Client: The target is a DUF2487 domain-containing protein from Bacillus.

Target sequence: MIWNGRDARLYQQEKSFIDSAVIPLLPIDFGNEMRRSASQGEYIQLFSSCLEKQFRGRIMLFPAIVYLSQEITDEKSSLLNRWSDLLHEEGFMHLFFITSDANWKSRESQLKGTLIWLPATPMEDMDDSFKYDFIENQVKQYVHKILEKWEKQ

Starting minibinder: NDDGPVDETGTPLQRMKARIAQEIRREERATTRELNALLAEAKPGSPFHKVIISALQITEAVTARILELLS

Modelled complex:
């Protein structure tokens, strides 16, 4: 399921089956880092979209949390943990944060949820057919981590 | 120095793959630089240090696999 009105209506009927949330984390940088942060965001969004398609019937893909990379990191962790608390109250048993930001990886233990960290791949030079095949290949390599988390339920 | 010459020989697909490989190597260097900066501030043997070492290993393995797919 994705975040739109139609799927949100279906979610109210399917709550017992939709127990996992996927939340992309998108960095915003300016100046010399602008292109790299935009490229990372593009990759993470497409990766998260492909991941939802493979696990339809159990996951809700949320809108990304956009953050300024220069913001205080403890405030970012507190923001994510507030998201985690509210999502858990709604009934999402498994929370997956998707990022390529090294600073989130370094704070993995502070987060309430599962951090899926992956190095970003710049896609600016890929044509569409190659891009989607490439992303599907990358997602397949992370499916194992999600299945393991679900087995511990 | 500059990124070096773009390979303008070969088919359009081969040229696209060459550009992607160059950008992937550039991204690997940027990610590795960030992880090494975090590692330099980490206490050796700490869980934080181990997480960053793991991230460096993931970066190397993922980059190598992608470059193989492009070859």
């Amino acid at each position: 399921m994705i975040w739109n009105g139609r799927d949100a209506r279906l979610y109210q009927q399917e709550k017992s089956f939709i127990d996992s949330a996927v939340i992309p984390l998108l960095p915003i940088d300016f100046g010399n880092e602008m292109r790299r942060s935009a490229s990372q965001g593009e990759y993470i969004q497409l990766f998260s979209s492909c991941l939802e398609k493979q696990f339809r019937g159990r996951i809700m893909l949320f809108p990304a949390i956009v953050y300024l990379s220069q913001e205080i990191t403890d405030e970012k962790s507190s923001l994510l943990n507030r998201w985690s608390d509210l999502l858990h109250e709604e009934g999402f048993m498994h929370l997956f944060f998707i990022t390529s930001d090294a600073n989130w990886k370094s704070r993995e233990s502070q987060l309430k949820g599962t951090l899926i960290w992956l190095p970003a791949t710049p896609m600016e030079d890929m044509d569409d057919s190659f891009k989607y095949d490439f992303i599907e290949n990358q997602v397949k390599q992370y499916v194992h981590k999600i299945l393991e988390k679900w087995e511990k339920q | 120095n500059d990124d070096g010459p773009v390979d303008e020989t070969g088919t359009p697909l081969q040229r696209m793959k060459a550009r992607i490989a160059q950008e992937i190597r550039r991204e690997e260097r940027a990610t590795t630089r960030e992880l090494n900066a975090l590692l330099a501030e980490a206490k050796p043997g700490s869980p934080f240090h181990k997480v960053i070492i793991s991230a460096l290993q993931i970066t190397e393995a993922v980059t190598a696999r992608i470059l193989e797919l492009l070859s």

Consultant: All structures and effects on binding here are computed estimates, untested by experiment.

Client: In the first round, is complex formation favoured or disfavoured by M16F+A30D in the binder?

Consultant: Strongly disfavoured, the predictions say, so the start remains the baseline. In the binder's first helix, M16 rests against the target's M126, D127 and F130, and A30 against its R36. The variant has no reliable bound model, and the effects of the larger ring and the new charge cannot be separated.

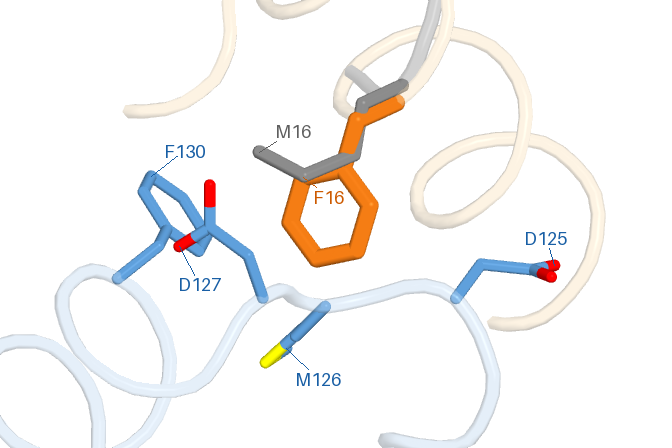
M16F laid onto the baseline pose near target M126, D127 and F130, with the old side chain gray, the new one orange and target residues blue. Each close-up shows one of several predicted models, with close polar atoms joined by dashes; the discussion ignores those that don't recur across predictions.

Client: Should I20Y be considered a gain-of-binding variant?

Consultant: No, it is predicted to lose a great deal of binding. I20, in the first helix, makes nonpolar contact with the target's M126 and F130. Tyrosine may be too large or polar for that patch, though without a dependable pose this is an inference.

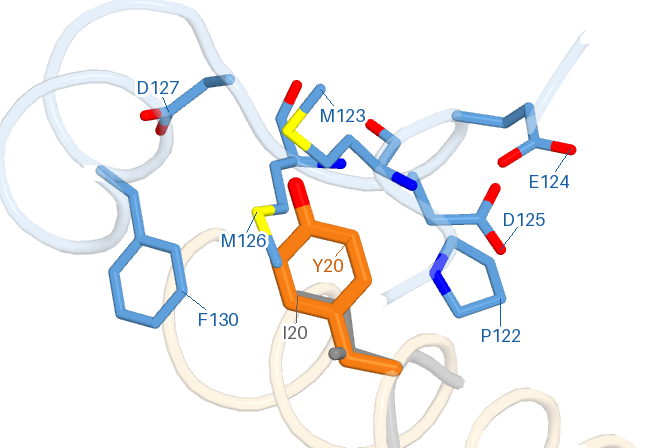
I20Y laid onto the baseline pose near target M126 and F130.

Client: If V62L+L70S went into the binder, would the complex be more or less stable?

Consultant: Much less stable, as modelled. On the second helix, V62 meets the target's P119, and L70 its F130. Leucine might crowd the proline, or serine might leave the aromatic ring uncovered, but the variant's placement is too uncertain to tell.

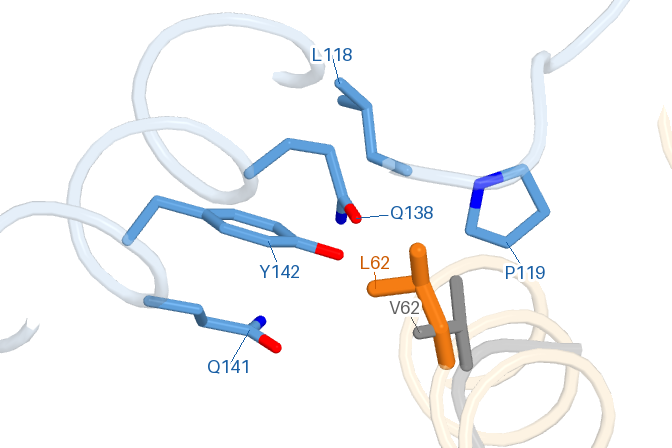
V62L superimposed on the baseline pose near target P119 and Y142.

Client: Can you tell me whether V51L damages the interface?

Consultant: Yes, predicted binding suffers. V51, on the second helix, lies against the target's K105. Leucine keeps the nonpolar character but reaches farther, which may fit poorly beside this charged target helix. Its own contacts cannot be assigned with confidence.

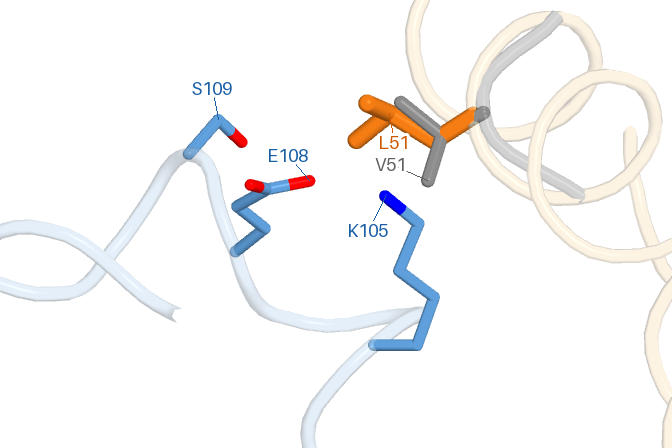
V51L beside target K105, E108 and S109.

Client: Is E23R+E27V worth pursuing for binding?

Consultant: No, it is expected to bind far worse. The first helix's E23 and E27 form salt bridges with the target's R35 and R36, respectively, and both touch its P122. No trustworthy pose emerges, but removing both acids and adding a positive charge near two arginines is a plausible cause.

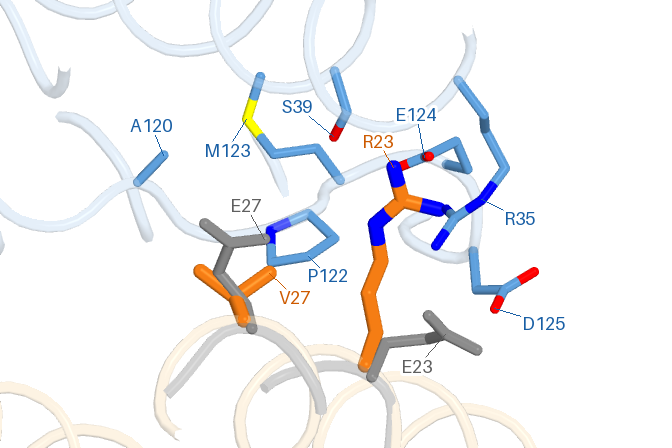
E23R+E27V laid onto the baseline pose near target R35 and P122.

Client: Does E27S alone favour or disfavour complex formation?

Consultant: It heavily disfavours it in the predictions. Serine cannot form the glutamate's salt bridge to target R36, and it offers much less surface to that arginine and the target's P122. Either loss could matter, and there is no reliable pose to distinguish them.

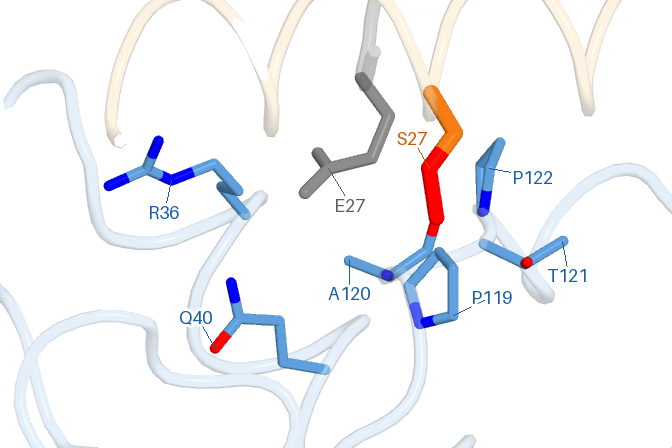
E27S beside target R36, Q40 and P122.

Client: Does R26E+E27Q count as a gain-of-binding variant?

Consultant: No, the computed loss is large. The binder's R26 sits close to the like-charged target R35, so an acid there looks attractive on paper. However, glutamine at 27 gives up the charge that pairs with target R36. The variant cannot be placed confidently, and the effect of R26E alone stays unknown.

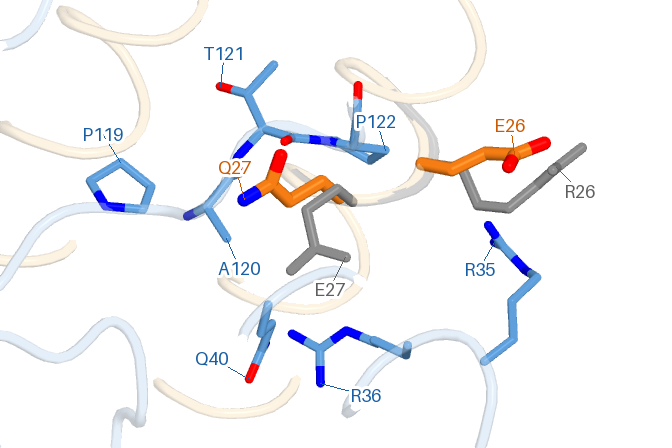
R26E+E27Q superimposed on the baseline pose near target R35 and R36.

Client: With E27M+I66F, would the complex be more or less stable?

Consultant: Far less stable, by prediction. Methionine removes the acid facing target R36, while phenylalanine enlarges a second-helix side chain that already touches the target's F134 and Q138. With no convincing bound structure, neither edit can be singled out.

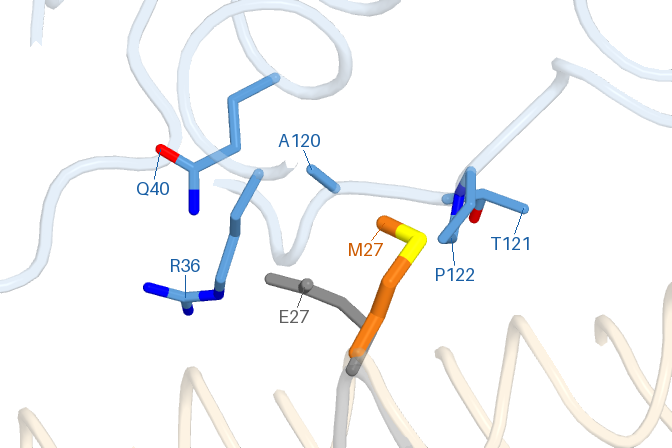
E27M laid onto the baseline pose near target R36 and P122.

Client: Does I20M+L70R harm the interface?

Consultant: Yes, binding is expected to suffer badly. I20 and L70 reach the target's F130 from different binder helices, and I20 also touches its M126. A flexible methionine and a charged arginine may cover this hydrophobic patch poorly, though their positions are unresolved.

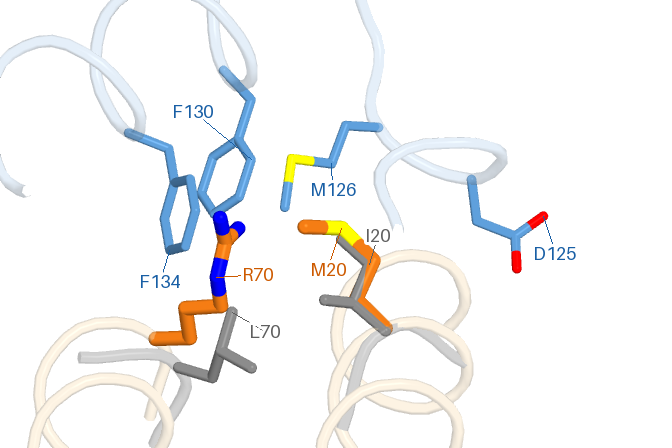
I20M+L70R laid onto the baseline pose near target M126, F130 and F134.

Client: Is the E23I variant worth pursuing?

Consultant: No, its modelled binding is far worse, and its pose is uncertain. E23 pairs with the target's R35 and touches its P122. Isoleucine removes the salt bridge and puts a branched, nonpolar group in a charged neighbourhood, so the cost could come from what is lost or what is added.

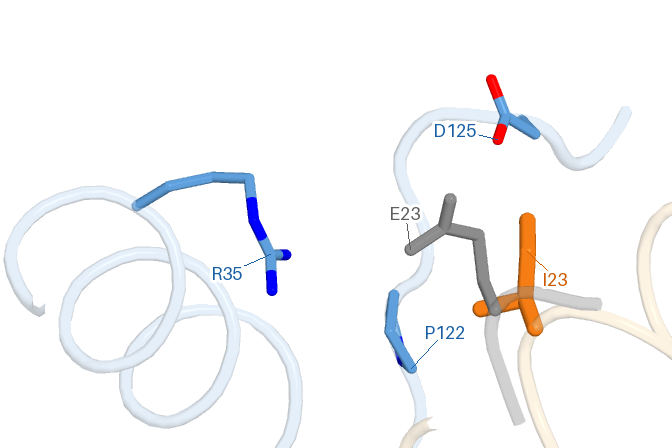
E23I beside target R35, P122 and D125.

Client: Is complex formation favoured or disfavoured by M16F+E23Y?

Consultant: Sharply disfavoured, according to the predictions. Rigid rings replace both the methionine lying on target M126, D127 and F130 and the glutamate paired with target R35. No dependable new contacts are available. Both pairs containing M16F fare poorly, but neither isolates it.

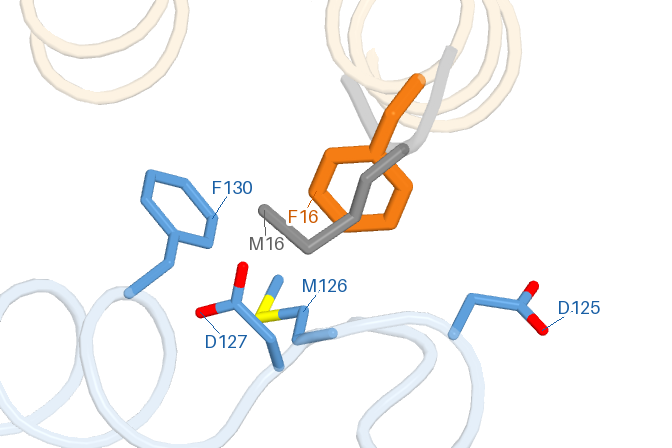
M16F beside target M126, D127 and F130.

Client: Would you class R26L+E27K as gaining binding?

Consultant: No, predicted binding drops steeply, and the start is still the baseline. Leucine removes a positive charge near target R35, but lysine brings one to the position that paired with target R36. Repulsion there is a reasonable guess, with no reliable pose to confirm it.

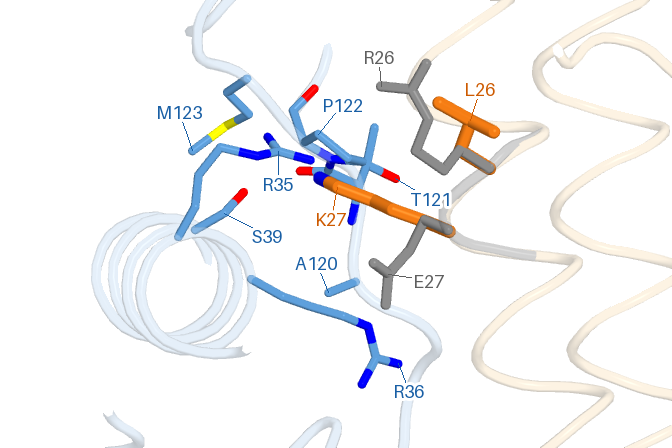
R26L+E27K superimposed on the baseline pose near target R35, R36 and P122.

Client: If I24V went in, would the complex be more or less stable?

Consultant: More stable, as computed, so I24V enters the baseline. In the first helix, I24 presses against the target's T121, whereas valine, one carbon smaller, only grazes it. The extra room may let the helix settle against this target loop, but the contacts alone don't explain the gain.

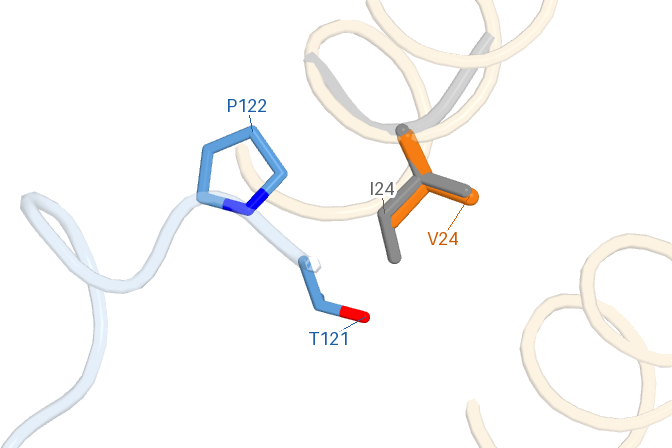
I24V beside target T121 and P122.

Client: Can you tell me whether V51S damages the interface of that baseline?

Consultant: No, it is predicted to benefit binding, and it is carried forward with I24V. Serine keeps the contact with target K105 and adds a hydrogen bond to target E108. Since leucine fares worse than valine here, this site appears to suit a small polar group better than added nonpolar bulk.

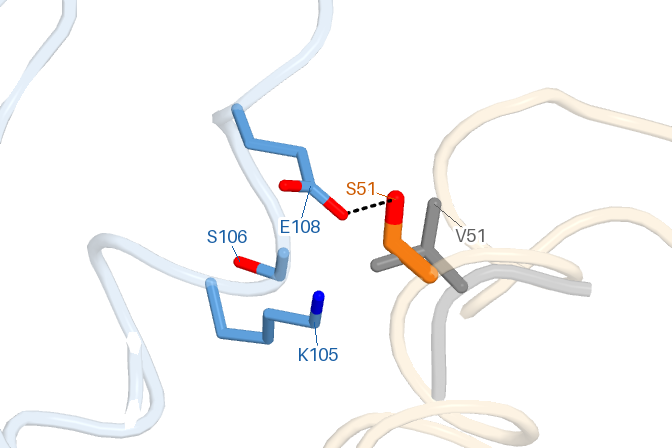
V51S beside target K105, S106 and E108.

Client: Is adding E27Y worth pursuing?

Consultant: Not for binding, which is predicted to stay about the same, so the baseline keeps E27. Tyrosine loses the salt bridge to target R36 and a hydrogen bond to target Q40. It still lies against the target's R36 and P122, and also reaches its S39, A120 and T121. Elsewhere, binder V24 gains contact with target P122, while binder E34 meets target A102 and nears the like-charged D101.

Broader packing may make up for the lost polar bonds, which serine would be too small to do. The baseline has changed since the E27S round, though, so the comparison is imperfect.

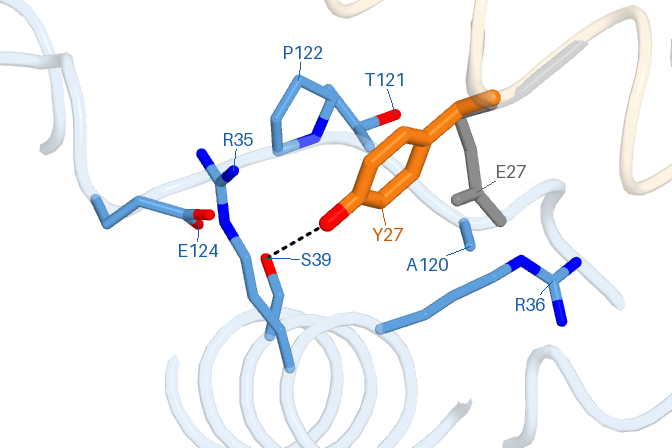
E27Y beside target R36, S39, A120, T121 and P122.

Client: Does E23A+S54E favour or disfavour complex formation?

Consultant: It favours it in the predictions, and both edits join the baseline. Alanine at 23 still touches target P122, giving up the salt bridge to target R35 but also removing an acid near target D125. On the second helix, S54 hardly reaches target K105, whereas glutamate lies along it and forms a salt bridge, despite the nearby target E108.

Neither edit can take the credit alone. Alanine may fit where the bulkier isoleucine does not, or the new salt bridge may outweigh a cost at 23.

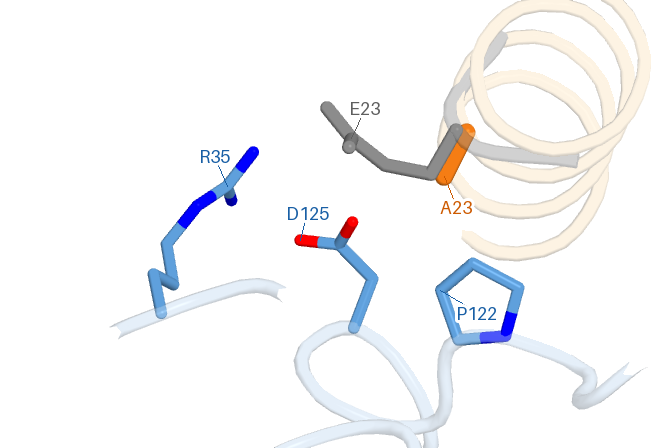
E23A beside target R35, P122 and D125.

Client: Should F48A+V62A be considered a gain-of-binding variant?

Consultant: Yes, it gains modelled binding, and both edits are kept. The binder's F48 rests on target Q110, while alanine there just brushes target S106. At 62, alanine preserves the contact with target P119, and elsewhere binder L35 gains contact with target W117. Less bulk may allow closer seating, though the two edits' shares are unknown.

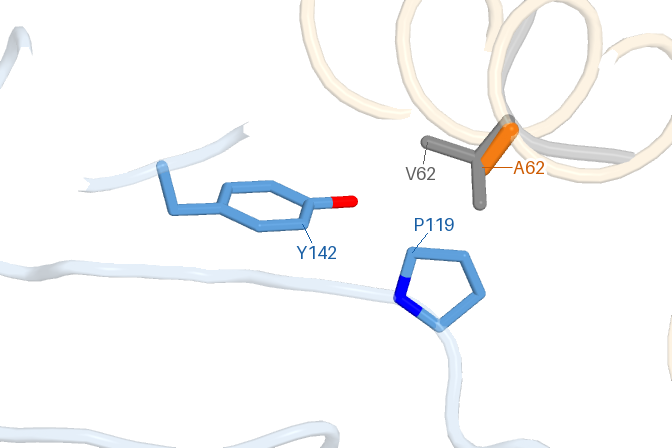
V62A beside target P119 and Y142.

Client: Which design is best overall?

Consultant: The one carrying E23A+I24V+F48A+V51S+S54E+V62A. It is predicted to bind far better than the start, with a confidently modelled interface.

Its sequence: NDDGPVDETGTPLQRMKARIAQAVRREERATTRELNALLAEAKPGSPAHKSIIEALQITEAATARILELLS

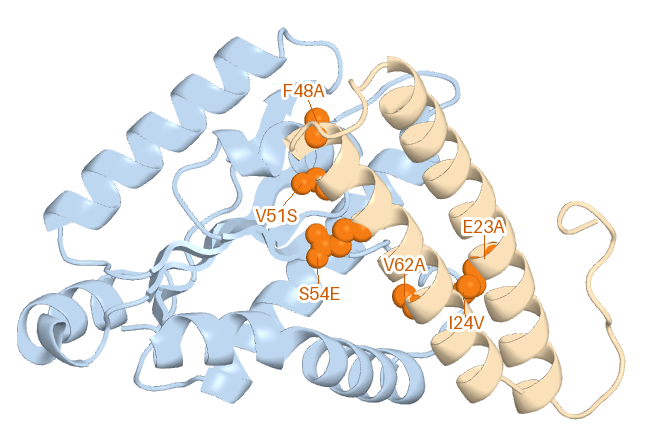
The final complex, with the target pale blue, the binder pale orange and side chains that differ from the start as orange spheres.

Client: What does this target want from a binder?

Consultant: The predictions favour nonpolar cover for the target's M126, F130 and F134, supplied by binder M16, I20, I66, L69 and L70. The target's W117 is met by binder T31, L35, A55 and I58, although those positions are never varied here.

Around these patches, they favour complementary polar groups. Binder E27 and E34 pair with target R36, binder E54 with target K105, and binder R19 with target D125. Binder S51 hydrogen-bonds to target E108, and binder R65 to target Q141. Small side chains suit binder positions 23, 24, 48 and 62, though only I24V is assessed alone among those kept edits.

The clearest things to avoid in the binder are tyrosine at 20, isoleucine at 23, leucine at 51 and serine at 27, a position that seems to need either an acid or a broad packing surface. Paired edits also argue, less firmly, against phenylalanine at 16 and a polar or charged residue at 70.